# Antibody mutations against ribosomal protein uL24c

The target was large ribosomal subunit protein uL24c from Cyanidium caldarium, possibly a single domain of it.

Target sequence: MINVRVINKKRRIQKYKVSVKSGDTIKVISGKYKNIVAKVLRVLKYSNEIIVKGVNIKIKHIKPVRDNEMGSLKSLEFPINISKVVLLESRKKE

Starting antibody Fv: VH: EVQLVESGAEVKKPGSSVKVSCKASGDTFSNYAISWVRQAPGQGLEWMGGIFPKFDTINYAQKFQGRVTITADESTSTAYMELSSLRSEDTAVYYCARQDPKNDYLYSPGYGMGVWGQGTTVTVSS VL: QSALTQPASVSGSLGQSVTISCTGSSSDVGFYGYVSWYQQHPGKAPNLMIYDDKRASGVSNRFSGSKSGNTASLTISGLQAEDEADYYCSSLDSSNNAVFGGGTKLTVL

Structure prediction before any mutation:
């Protein structure tokens, strides 16, 4: 279970934490992605990291499936530490 | 269907201000970012700034910082853009735009602007 | 200066394909890896065609977007007369602000 601080409607970061899940909306509060508001794509609970849409994009070399094929380059979101984000809104259950 | 209807054309003197409104219909106003984009005659598109009412987030492009004020009134589902200290170079069509309703992943203003107002012509002349 | 570079114009014949490029600097463009494409006919508001690698609702499958590194591409196959328009790419910069490319005028011959 990975917990992050919550920001209320008056834009104050609260002292209490809540569980973060895929589909939650977070705000990045530090680092070069500061102020991005986006959904959590995936939670990496063992490393206290999350993958956030549009955040920490890096180039990954995709290895070829067959020996005689060229690999490819793909932009993917890489993990960021939960200390860099606050929860804005929990996902709606469906 | 979401629609954006902007206020009418304006003719302004240099040094004055203009405030353009953008009324949204057919959807929950606060759930999407609204951006303002302008286009001078014969020129390209220029993003001016945007507001995300649900999260009280306002962003301004560097070029317009200090001259532009973007606000929203959730009770009337209306966004506003005010540009001050007008110059002849500010003659342009001013569009409001919001994120496509089907984009529910990235809430940064200006990403995937799928719904556009009709444009407001602002002419700045002596 | 614009962080997104597009060719000023491209042309193609009816029925052929064209590709419009959009190249960003490493510091400003492609920062989030998501590029949008807009079509604009004279006197009209822009229309969203592509966001990321997906077509906007109602957009013909003749339009496709791709990205490699800091270069995004809009490909229009089976060119039709109504495809003659200005095309703009857009992305987010490092301050989470939108930027537009300078635009590309597509002429259908």
């Amino acid at each position: 279970m990975i917990n992050v601080r919550v920001i209320n409607k008056k834009r104050r970061i609260q002292k209490y934490k809540v569980s973060v899940k895929s589909g939650d909306t977070i705000k990045v509060i530090s680092g070069k992605y500061k102020n991005i508001v986006a959904k959590v794509l995936r939670v990496l609970k063992y490393s206290n990291e999350i993958i956030v849409k549009g955040v920490n994009i890096k180039i990954k070399h995709i290895k070829p499936v067959r020996d005689n094929e060229m690999g490819s380059l793909k932009s993917l979101e890489f993990p960021i530490n939960i200390s860099k984000v606050v929860l804005l809104e929990s996902r709606k259950k469906e | 269907e979401v629609q954006l209807v902007e206020s009418g054309a304006e003719v302004k003197k240099p040094g004055s201000s203009v405030k353009v409104s953008c009324k949204a219909s057919g959807d929950t106003f606060s759930n999407y970012a609204i951006s303002w984009v302008r286009q001078a005659p014969g020129q390209g598109l220029e993003w001016m700034g945007g507001i995300f009412p649900k999260f009280d987030t306002i962003n301004y492009a560097q070029k317009f910082q200090g001259r532009v004020t973007i606000t929203a009134d959730e009770s009337t589902s209306t966004a506003y853009m005010e540009l001050s200290s007008l110059r002849s170079e500010d003659t342009a069509v001013y569009y409001c735009a919001r994120q496509d309703p089907k984009n529910d992943y990235l809430y940064s203003p200006g990403y995937g602007m799928g719904v556009w107002g009709q444009g407001t012509t602002v002419t700045v002349s002596s | 200066q614009s962080a997104l570079t597009q060719p000023a114009s491209v042309s193609g014949s009816l029925g052929q394909s064209v590709t419009i490029s959009c190249t960003g600097s490493s510091s400003d463009v492609g920062f989030y890896g998501y590029v949008s494409w807009y079509q604009q006919h004279p006197g009209k508001a822009p229309n969203l065609m592509i966001y990321d690698d997906k077509r906007a609702s109602g957009v013909s499958n003749r339009f496709s977007g791709s990205k490699s590194g800091n270069t995004a591409s809009l490909t229009i196959s089976g060119l039709q007369a109504e495809d003659e328009a200005d095309y703009y790419c857009s992305s987010l910069d490092s301050s989470n602000n939108a930027v537009f490319g300078g635009g590309t005028k597509l002429t259908v011959l």

The site comprised strand residues Thr25, Asn35 to Lys39, Ile57, Ser75, Leu88 and Glu89, with loop residues Lys32 to Lys34, Lys53 and Gly54. Target residues carry no prefix, while H: and L: mark the antibody's heavy and light chains, each numbered sequentially.

All structures and binding effects described here were computed rather than measured in a laboratory. The starting design had no reliable binding pose.

## L:Phe31→Met

In the prediction, L:Phe31→Met appeared to have no effect on binding. Neither the aromatic ring nor the flexible thioether at this CDR-L1 position gave a dependable pose, and the starting design was retained.

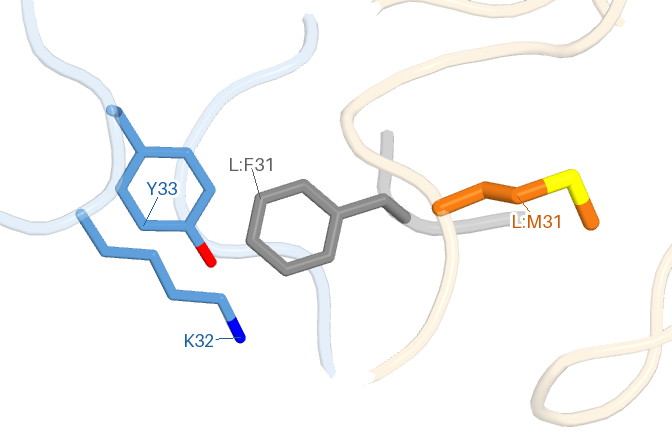
L:Phe31→Met beside Lys32 and Tyr33, with the old side chain gray, the new one orange and target residues blue. Here and below, any dashes link polar atoms that lie close in one sampled model; the text follows the consensus of the predictions, so the two can differ.

## H:Thr57→Leu and H:Tyr105→Asp

According to the model, H:Thr57→Leu with H:Tyr105→Asp likely enhanced binding, making this the best design so far. A defined pose emerged, with the CDR-H2 leucine against hydrophobic Val37. The CDR-H3 aspartate lay against Lys39 and Lys53, forming a backbone-to-backbone hydrogen bond with the first and a salt bridge with the second. Both residues suited their surroundings, so this candidate alone could not divide the credit.

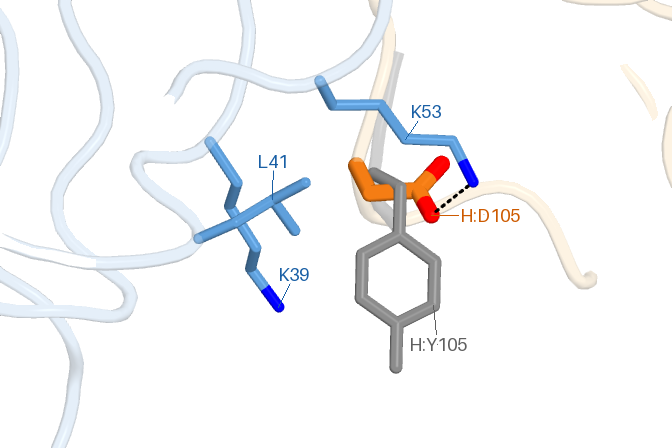
H:Tyr105→Asp with Lys39, Leu41 and Lys53.

## H:Asp105→Tyr

The H:Asp105→Tyr reversion brought no predicted gain or loss, and aspartate stayed. Tyrosine kept the backbone bond to Lys39 but gave up the Lys53 salt bridge. The pose shifted, adding a hydrogen bond from H:Ser108 to the Val37 backbone that may have compensated. The tie suggested that H:Leu57 could deliver much of the earlier gain by itself.

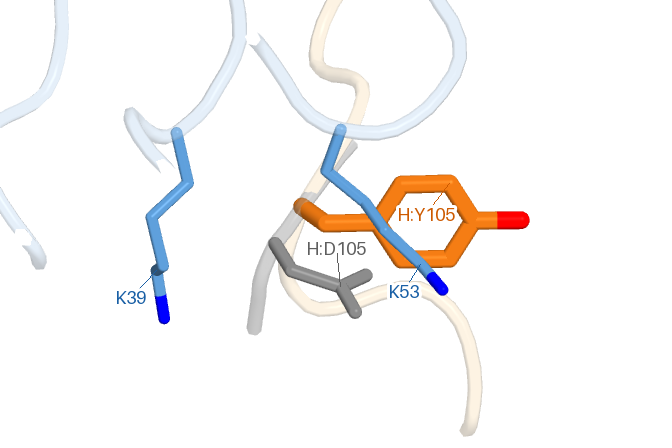
H:Asp105→Tyr with Lys39 and Lys53.

## H:Leu106→Phe and L:Val29→Phe

H:Leu106→Phe with L:Val29→Phe appeared to impair predicted binding severely and was discarded. The leucine had rested on Lys53, while the valine had no lasting target contact. With two bulkier rings, no trustworthy pose remained to show which was responsible.

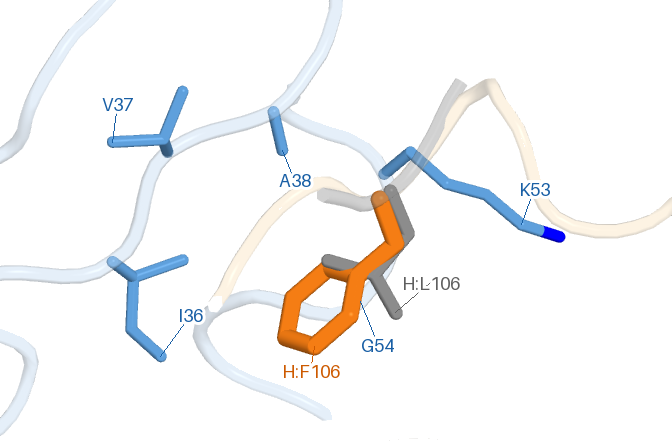
H:Leu106→Phe with Ile36, Val37, Ala38, Lys53 and Gly54.

## H:Asp104→Ala and L:Gly33→Tyr

By the model's account, H:Asp104→Ala with L:Gly33→Tyr probably diminished binding, and neither was kept. The aspartate had held Lys39 through a backbone hydrogen bond and a salt bridge, and the glycine had grazed Ile57. Lost charge or added bulk might explain why the pose became uncertain.

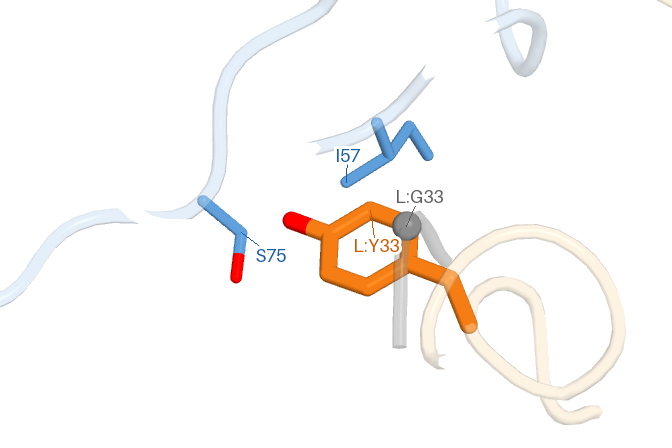
L:Gly33→Tyr with Ile57 and Ser75.

## L:Phe31→Met and L:Tyr32→Gln

The variant combining L:Phe31→Met and L:Tyr32→Gln was dropped for weaker predicted binding. The phenylalanine had packed against Lys32 and Tyr33, while the tyrosine had brushed Ile57 and Ser75. Removing both rings left no settled pose, suggesting that one or both helped to seat CDR-L1.

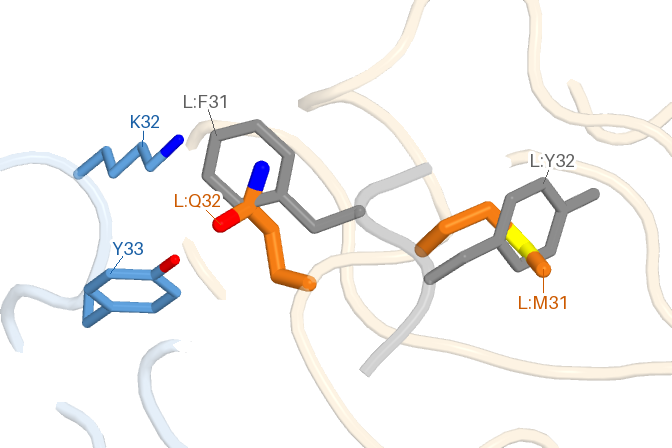
L:Phe31→Met and L:Tyr32→Gln near Lys32 and Tyr33, with the old binder overlaid on the new pose.

## H:Asp104→Ser and H:Tyr107→Phe

H:Asp104→Ser with H:Tyr107→Phe appeared, with some doubt, to impair modelled binding and was set aside. Serine kept the backbone hydrogen bond to Lys39 but lost the salt bridge. Phenylalanine preserved the tyrosine's packing on Thr25, Val37 and Ala38 and its backbone bond to Val37, and also reached Lys39. Serine was therefore the likelier cause, although light-chain contacts changed too.

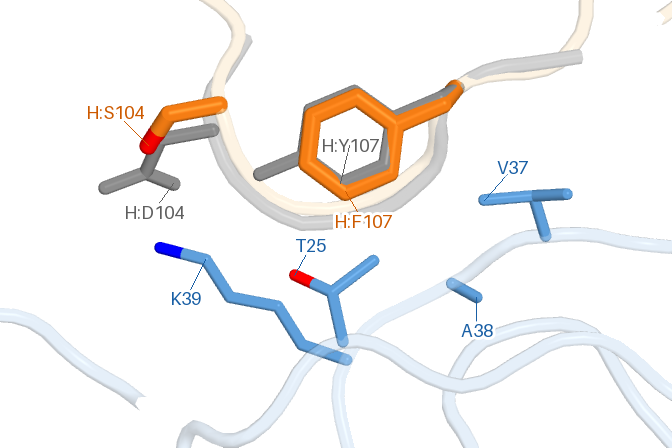
H:Asp104→Ser and H:Tyr107→Phe with Thr25, Val37, Ala38 and Lys39.

## H:Asp56→Lys

The model indicated that H:Asp56→Lys likely had no effect on binding, so it was not adopted. Reversing this CDR-H2 charge removed a salt bridge to Arg11 and left the lysine without a steady partner. That ion pair seemed dispensable, or was offset by new contact between L:Val29 and Ile59.

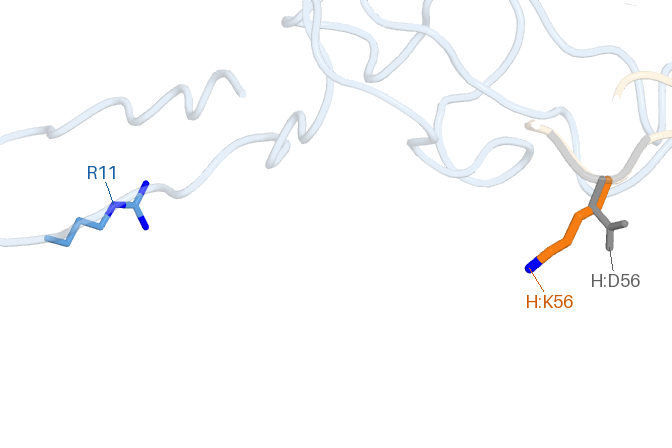
H:Asp56→Lys with Arg11.

## H:Tyr107→Leu

The H:Tyr107→Leu variant was dropped, its predicted binding probably worse. Tyrosine had covered Thr25, Val37 and Ala38 while pairing with the Val37 backbone, whereas leucine gave no reliable pose. A small branched side chain may have fitted this strand surface less well than a flat ring.

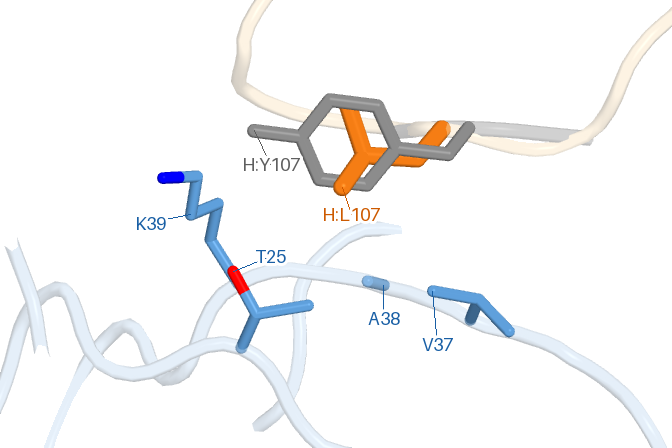
H:Tyr107→Leu with Thr25, Val37, Ala38 and Lys39.

## H:Leu106→Phe and H:Tyr107→Phe

H:Leu106→Phe with H:Tyr107→Phe appeared to improve predicted binding and became the best design so far. Where leucine had met only Lys53, H:Phe106 also covered Ile36, Ala38 and Gly54, while H:Phe107 kept the tyrosine's contacts. L:Tyr34 gained a hydrogen bond to the Gly54 backbone, although H:Asp104 lost its salt bridge.

Broader nonpolar packing was a plausible cause, but neither mutation was tested alone. H:Phe106 had fared badly earlier, so its value apparently depended on the accompanying mutation.

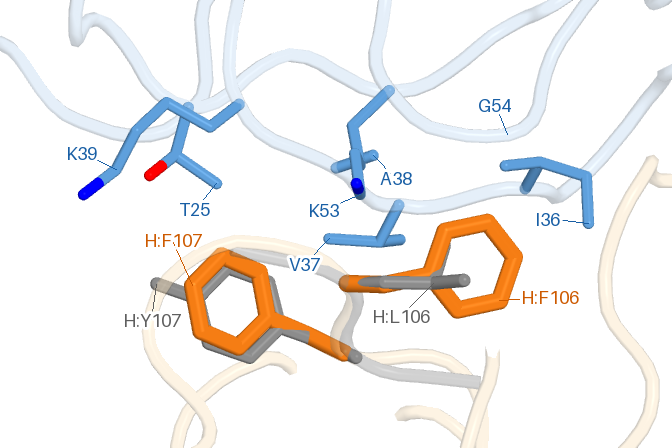
H:Leu106→Phe and H:Tyr107→Phe with Thr25, Ile36 to Lys39, Lys53 and Gly54.

## H:Asp105→Tyr beside two phenylalanines

From what the model showed, H:Asp105→Tyr now likely diminished binding, and aspartate again stayed. Tyrosine retained the backbone bond and packing but lost the Lys53 salt bridge. Hydrogen bonds from H:Asp104 to Lys39 and from L:Tyr34 to Glu77 also disappeared, which may explain why a previously neutral mutation carried a cost here.

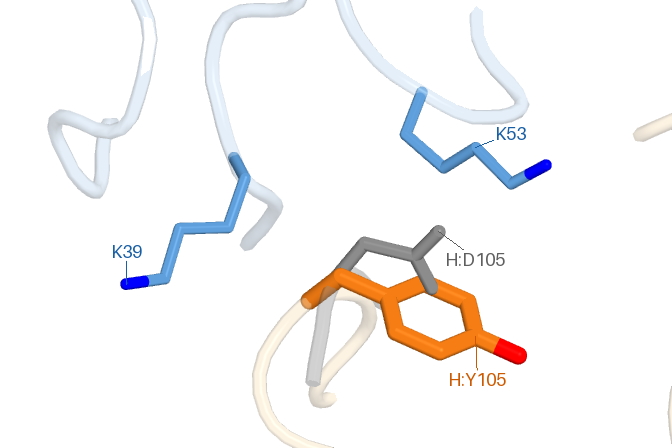
H:Asp105→Tyr beside Lys39 and Lys53.

## L:Gly30→Arg

The L:Gly30→Arg variant was a keeper, predicted to bind better, and became the best design so far. Glycine had only skimmed Ile57, whereas arginine lay against Tyr33. Its long side chain and flat, charged tip suit an aromatic neighbor, which may account for the gain despite the loss of the salt bridge between H:Asp105 and Lys53.

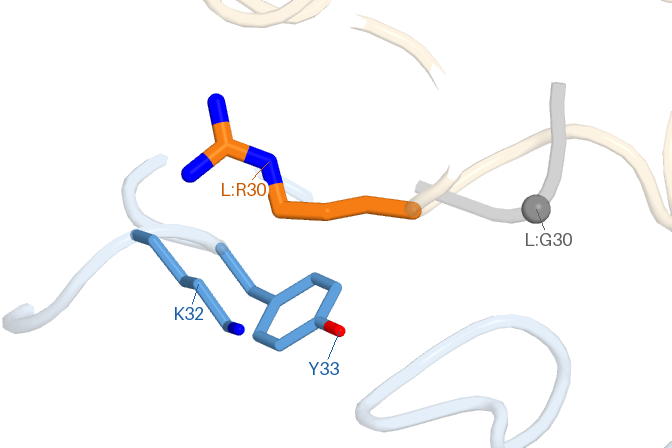
L:Gly30→Arg with Lys32 and Tyr33.

## L:Arg30→Tyr and L:Asn96→Trp

L:Arg30→Tyr with L:Asn96→Trp appeared to impair computed binding greatly and was rejected. Tyrosine still met Tyr33, added Ile57 and hydrogen-bonded to the Gly54 backbone. The CDR-L3 tryptophan kept the asparagine's contact with Ile36 and also reached Tyr33. These richer contacts did not explain the decline.

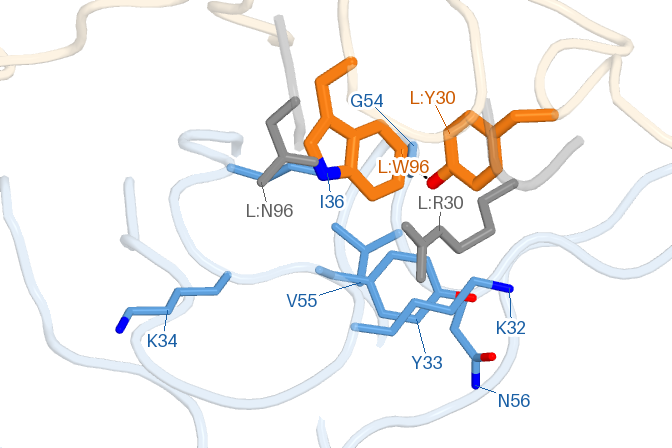
L:Arg30→Tyr and L:Asn96→Trp with Lys32 to Lys34, Ile36 and Gly54 to Asn56.

## H:Lys54→Arg and H:Phe107→Tyr

In the model, H:Lys54→Arg with H:Phe107→Tyr likely weakened binding, and neither was carried forward. Arginine preserved the salt bridge to Glu89, and tyrosine kept the phenylalanine's contacts except Lys39. Nearby, H:Phe55 traded Leu88 for Glu89, perhaps a poorer partner for a nonpolar ring, but the cost could not be assigned to either mutation.

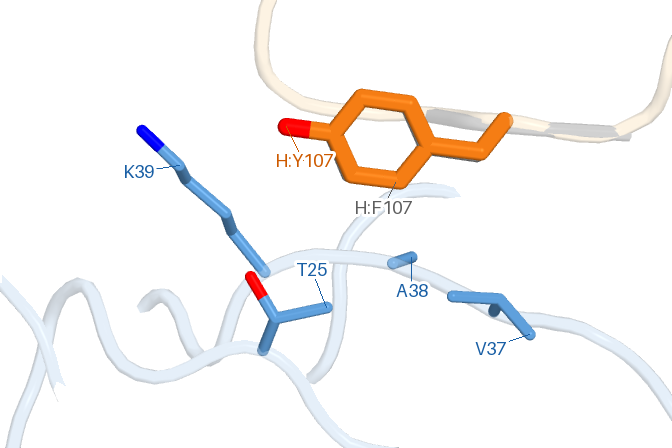
H:Phe107→Tyr with Thr25, Val37, Ala38 and Lys39.

## H:Asp104→Ser

The H:Asp104→Ser variant was dropped, with far worse predicted binding. The backbone hydrogen bond to Lys39 gave way to a glancing contact, and H:Phe55 left Thr25 and Val37. Since the aspartate no longer formed a salt bridge in the best design so far, its value may have lain in positioning the loop or in general attraction to this lysine-rich surface.

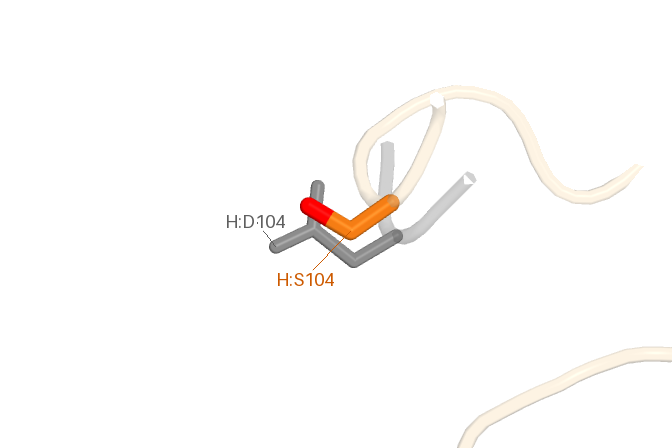
H:Asp104→Ser, with no target residue near enough to be drawn.

## H:Phe107→Trp and L:Tyr34→Gln

H:Phe107→Trp with L:Tyr34→Gln appeared to impair modelled binding and was not kept. Tryptophan maintained the phenylalanine's contacts apart from Lys39. Glutamine touched Lys53 and Gly54 but lost the tyrosine's hydrogen bond to the Gly54 backbone and its packing on Ile57. The salt bridge from H:Lys54 to Glu89 also broke, and any of these losses could have contributed.

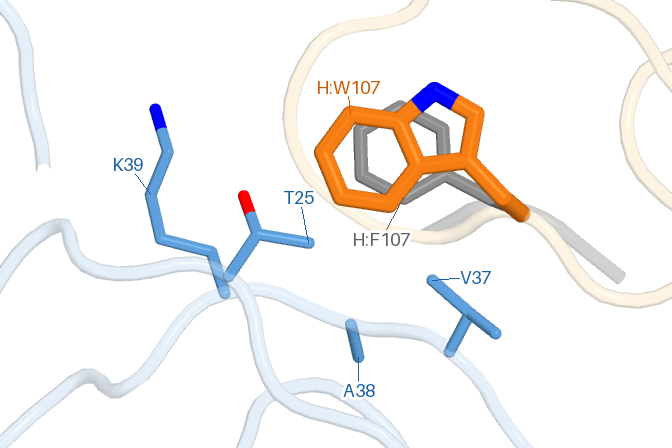
H:Phe107→Trp with Thr25, Val37, Ala38 and Lys39.

## H:Phe55→Met and H:Phe107→Thr

According to the model, H:Phe55→Met with H:Phe107→Thr likely diminished binding sharply, and the candidate was discarded. Both rings had covered Thr25 and Val37, with H:Phe55 extending to Leu88 and H:Phe107 to Ala38 and Lys39. No credible pose survived their joint removal, consistent with a shared hydrophobic anchor.

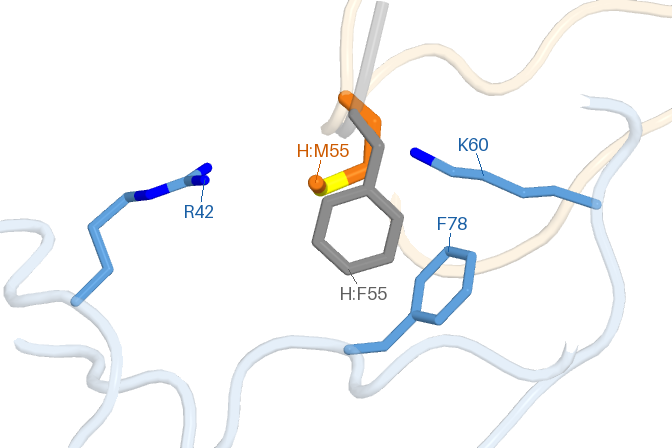
H:Phe55→Met near Arg42, Lys60 and Phe78, with the old binder overlaid on the new pose.

## H:Lys54→His

The H:Lys54→His variant was dropped, being expected to bind far worse. Lysine had formed a salt bridge with Glu89, whereas histidine left the pose unresolved. Shorter and mostly uncharged at neutral pH, histidine presumably could not sustain that pairing.

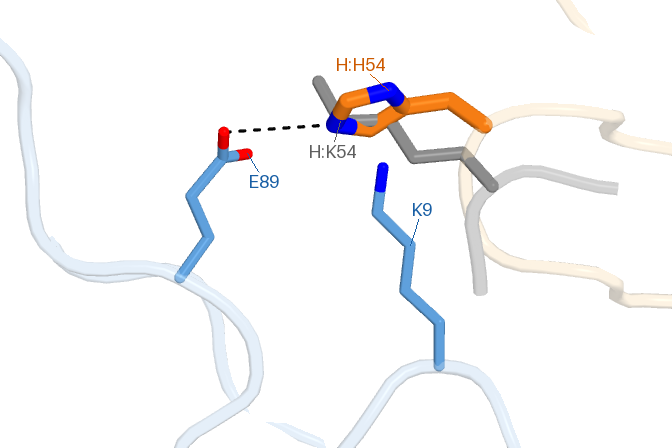
H:Lys54→His with Lys9 and Glu89.

## H:Phe106→Gly and L:Tyr34→Glu

H:Phe106→Gly with L:Tyr34→Glu appeared to impair predicted binding severely and was rejected. The phenylalanine had spanned Ile36, Ala38, Lys53 and Gly54, and the tyrosine had engaged Gly54 and Ile57. No dependable pose remained, plausibly because this packing was removed and glycine loosened CDR-H3.

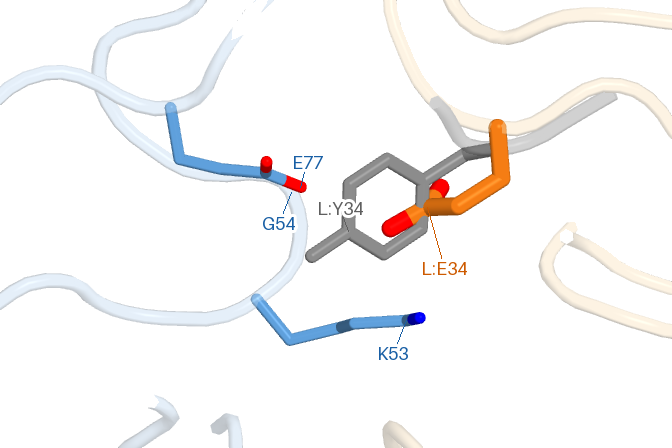
L:Tyr34→Glu near Lys53, Gly54 and Glu77, with the old binder overlaid on the new pose.

## The final design and what the predictions favored

The best design overall carried H:Thr57→Leu, H:Tyr105→Asp, H:Leu106→Phe, H:Tyr107→Phe and L:Gly30→Arg. Its predicted binding was far better than that of the starting design, with moderate confidence in the interface.

Final sequence: VH: EVQLVESGAEVKKPGSSVKVSCKASGDTFSNYAISWVRQAPGQGLEWMGGIFPKFDLINYAQKFQGRVTITADESTSTAYMELSSLRSEDTAVYYCARQDPKNDDFFSPGYGMGVWGQGTTVTVSS VL: QSALTQPASVSGSLGQSVTISCTGSSSDVRFYGYVSWYQQHPGKAPNLMIYDDKRASGVSNRFSGSKSGNTASLTISGLQAEDEADYYCSSLDSSNNAVFGGGTKLTVL

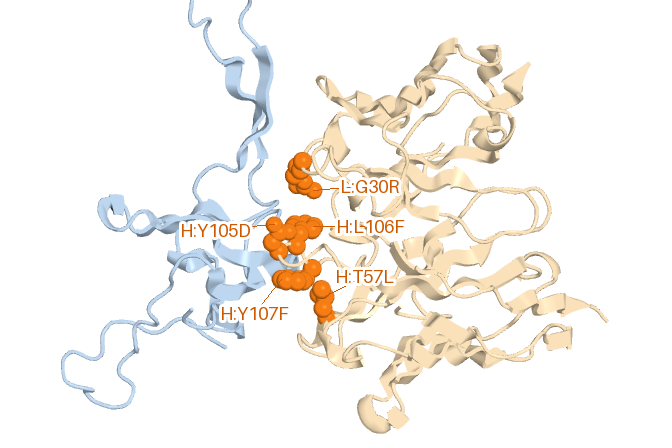
The final complex, with the target pale blue, the binder pale orange and side chains that differ from the start as orange spheres.

The predictions favored a CDR-H3 that paired its backbone with Val37 and Lys39, with aspartates at H:104 and H:105 near the target's lysines and phenylalanines at H:106 and H:107 across the strand. In CDR-H2 they favored H:Phe55 over Thr25, Val37 and Leu88, and a positive H:Lys54 opposite Glu89. H:Leu57 seemed to help establish the pose, although it was not among the final contacts. The preferred light chain placed L:Arg30 on Tyr33, L:Tyr34 at Gly54 and Ile57, and L:Asn96 on Ile36.

The clearest choices to avoid were serine at H:104, histidine at H:54 and, beside the two phenylalanines, tyrosine at H:105. Candidates that removed two interface rings together also fared poorly, and added aromatic bulk at L:30 and L:96 was strongly disfavored even though it touched more of the target.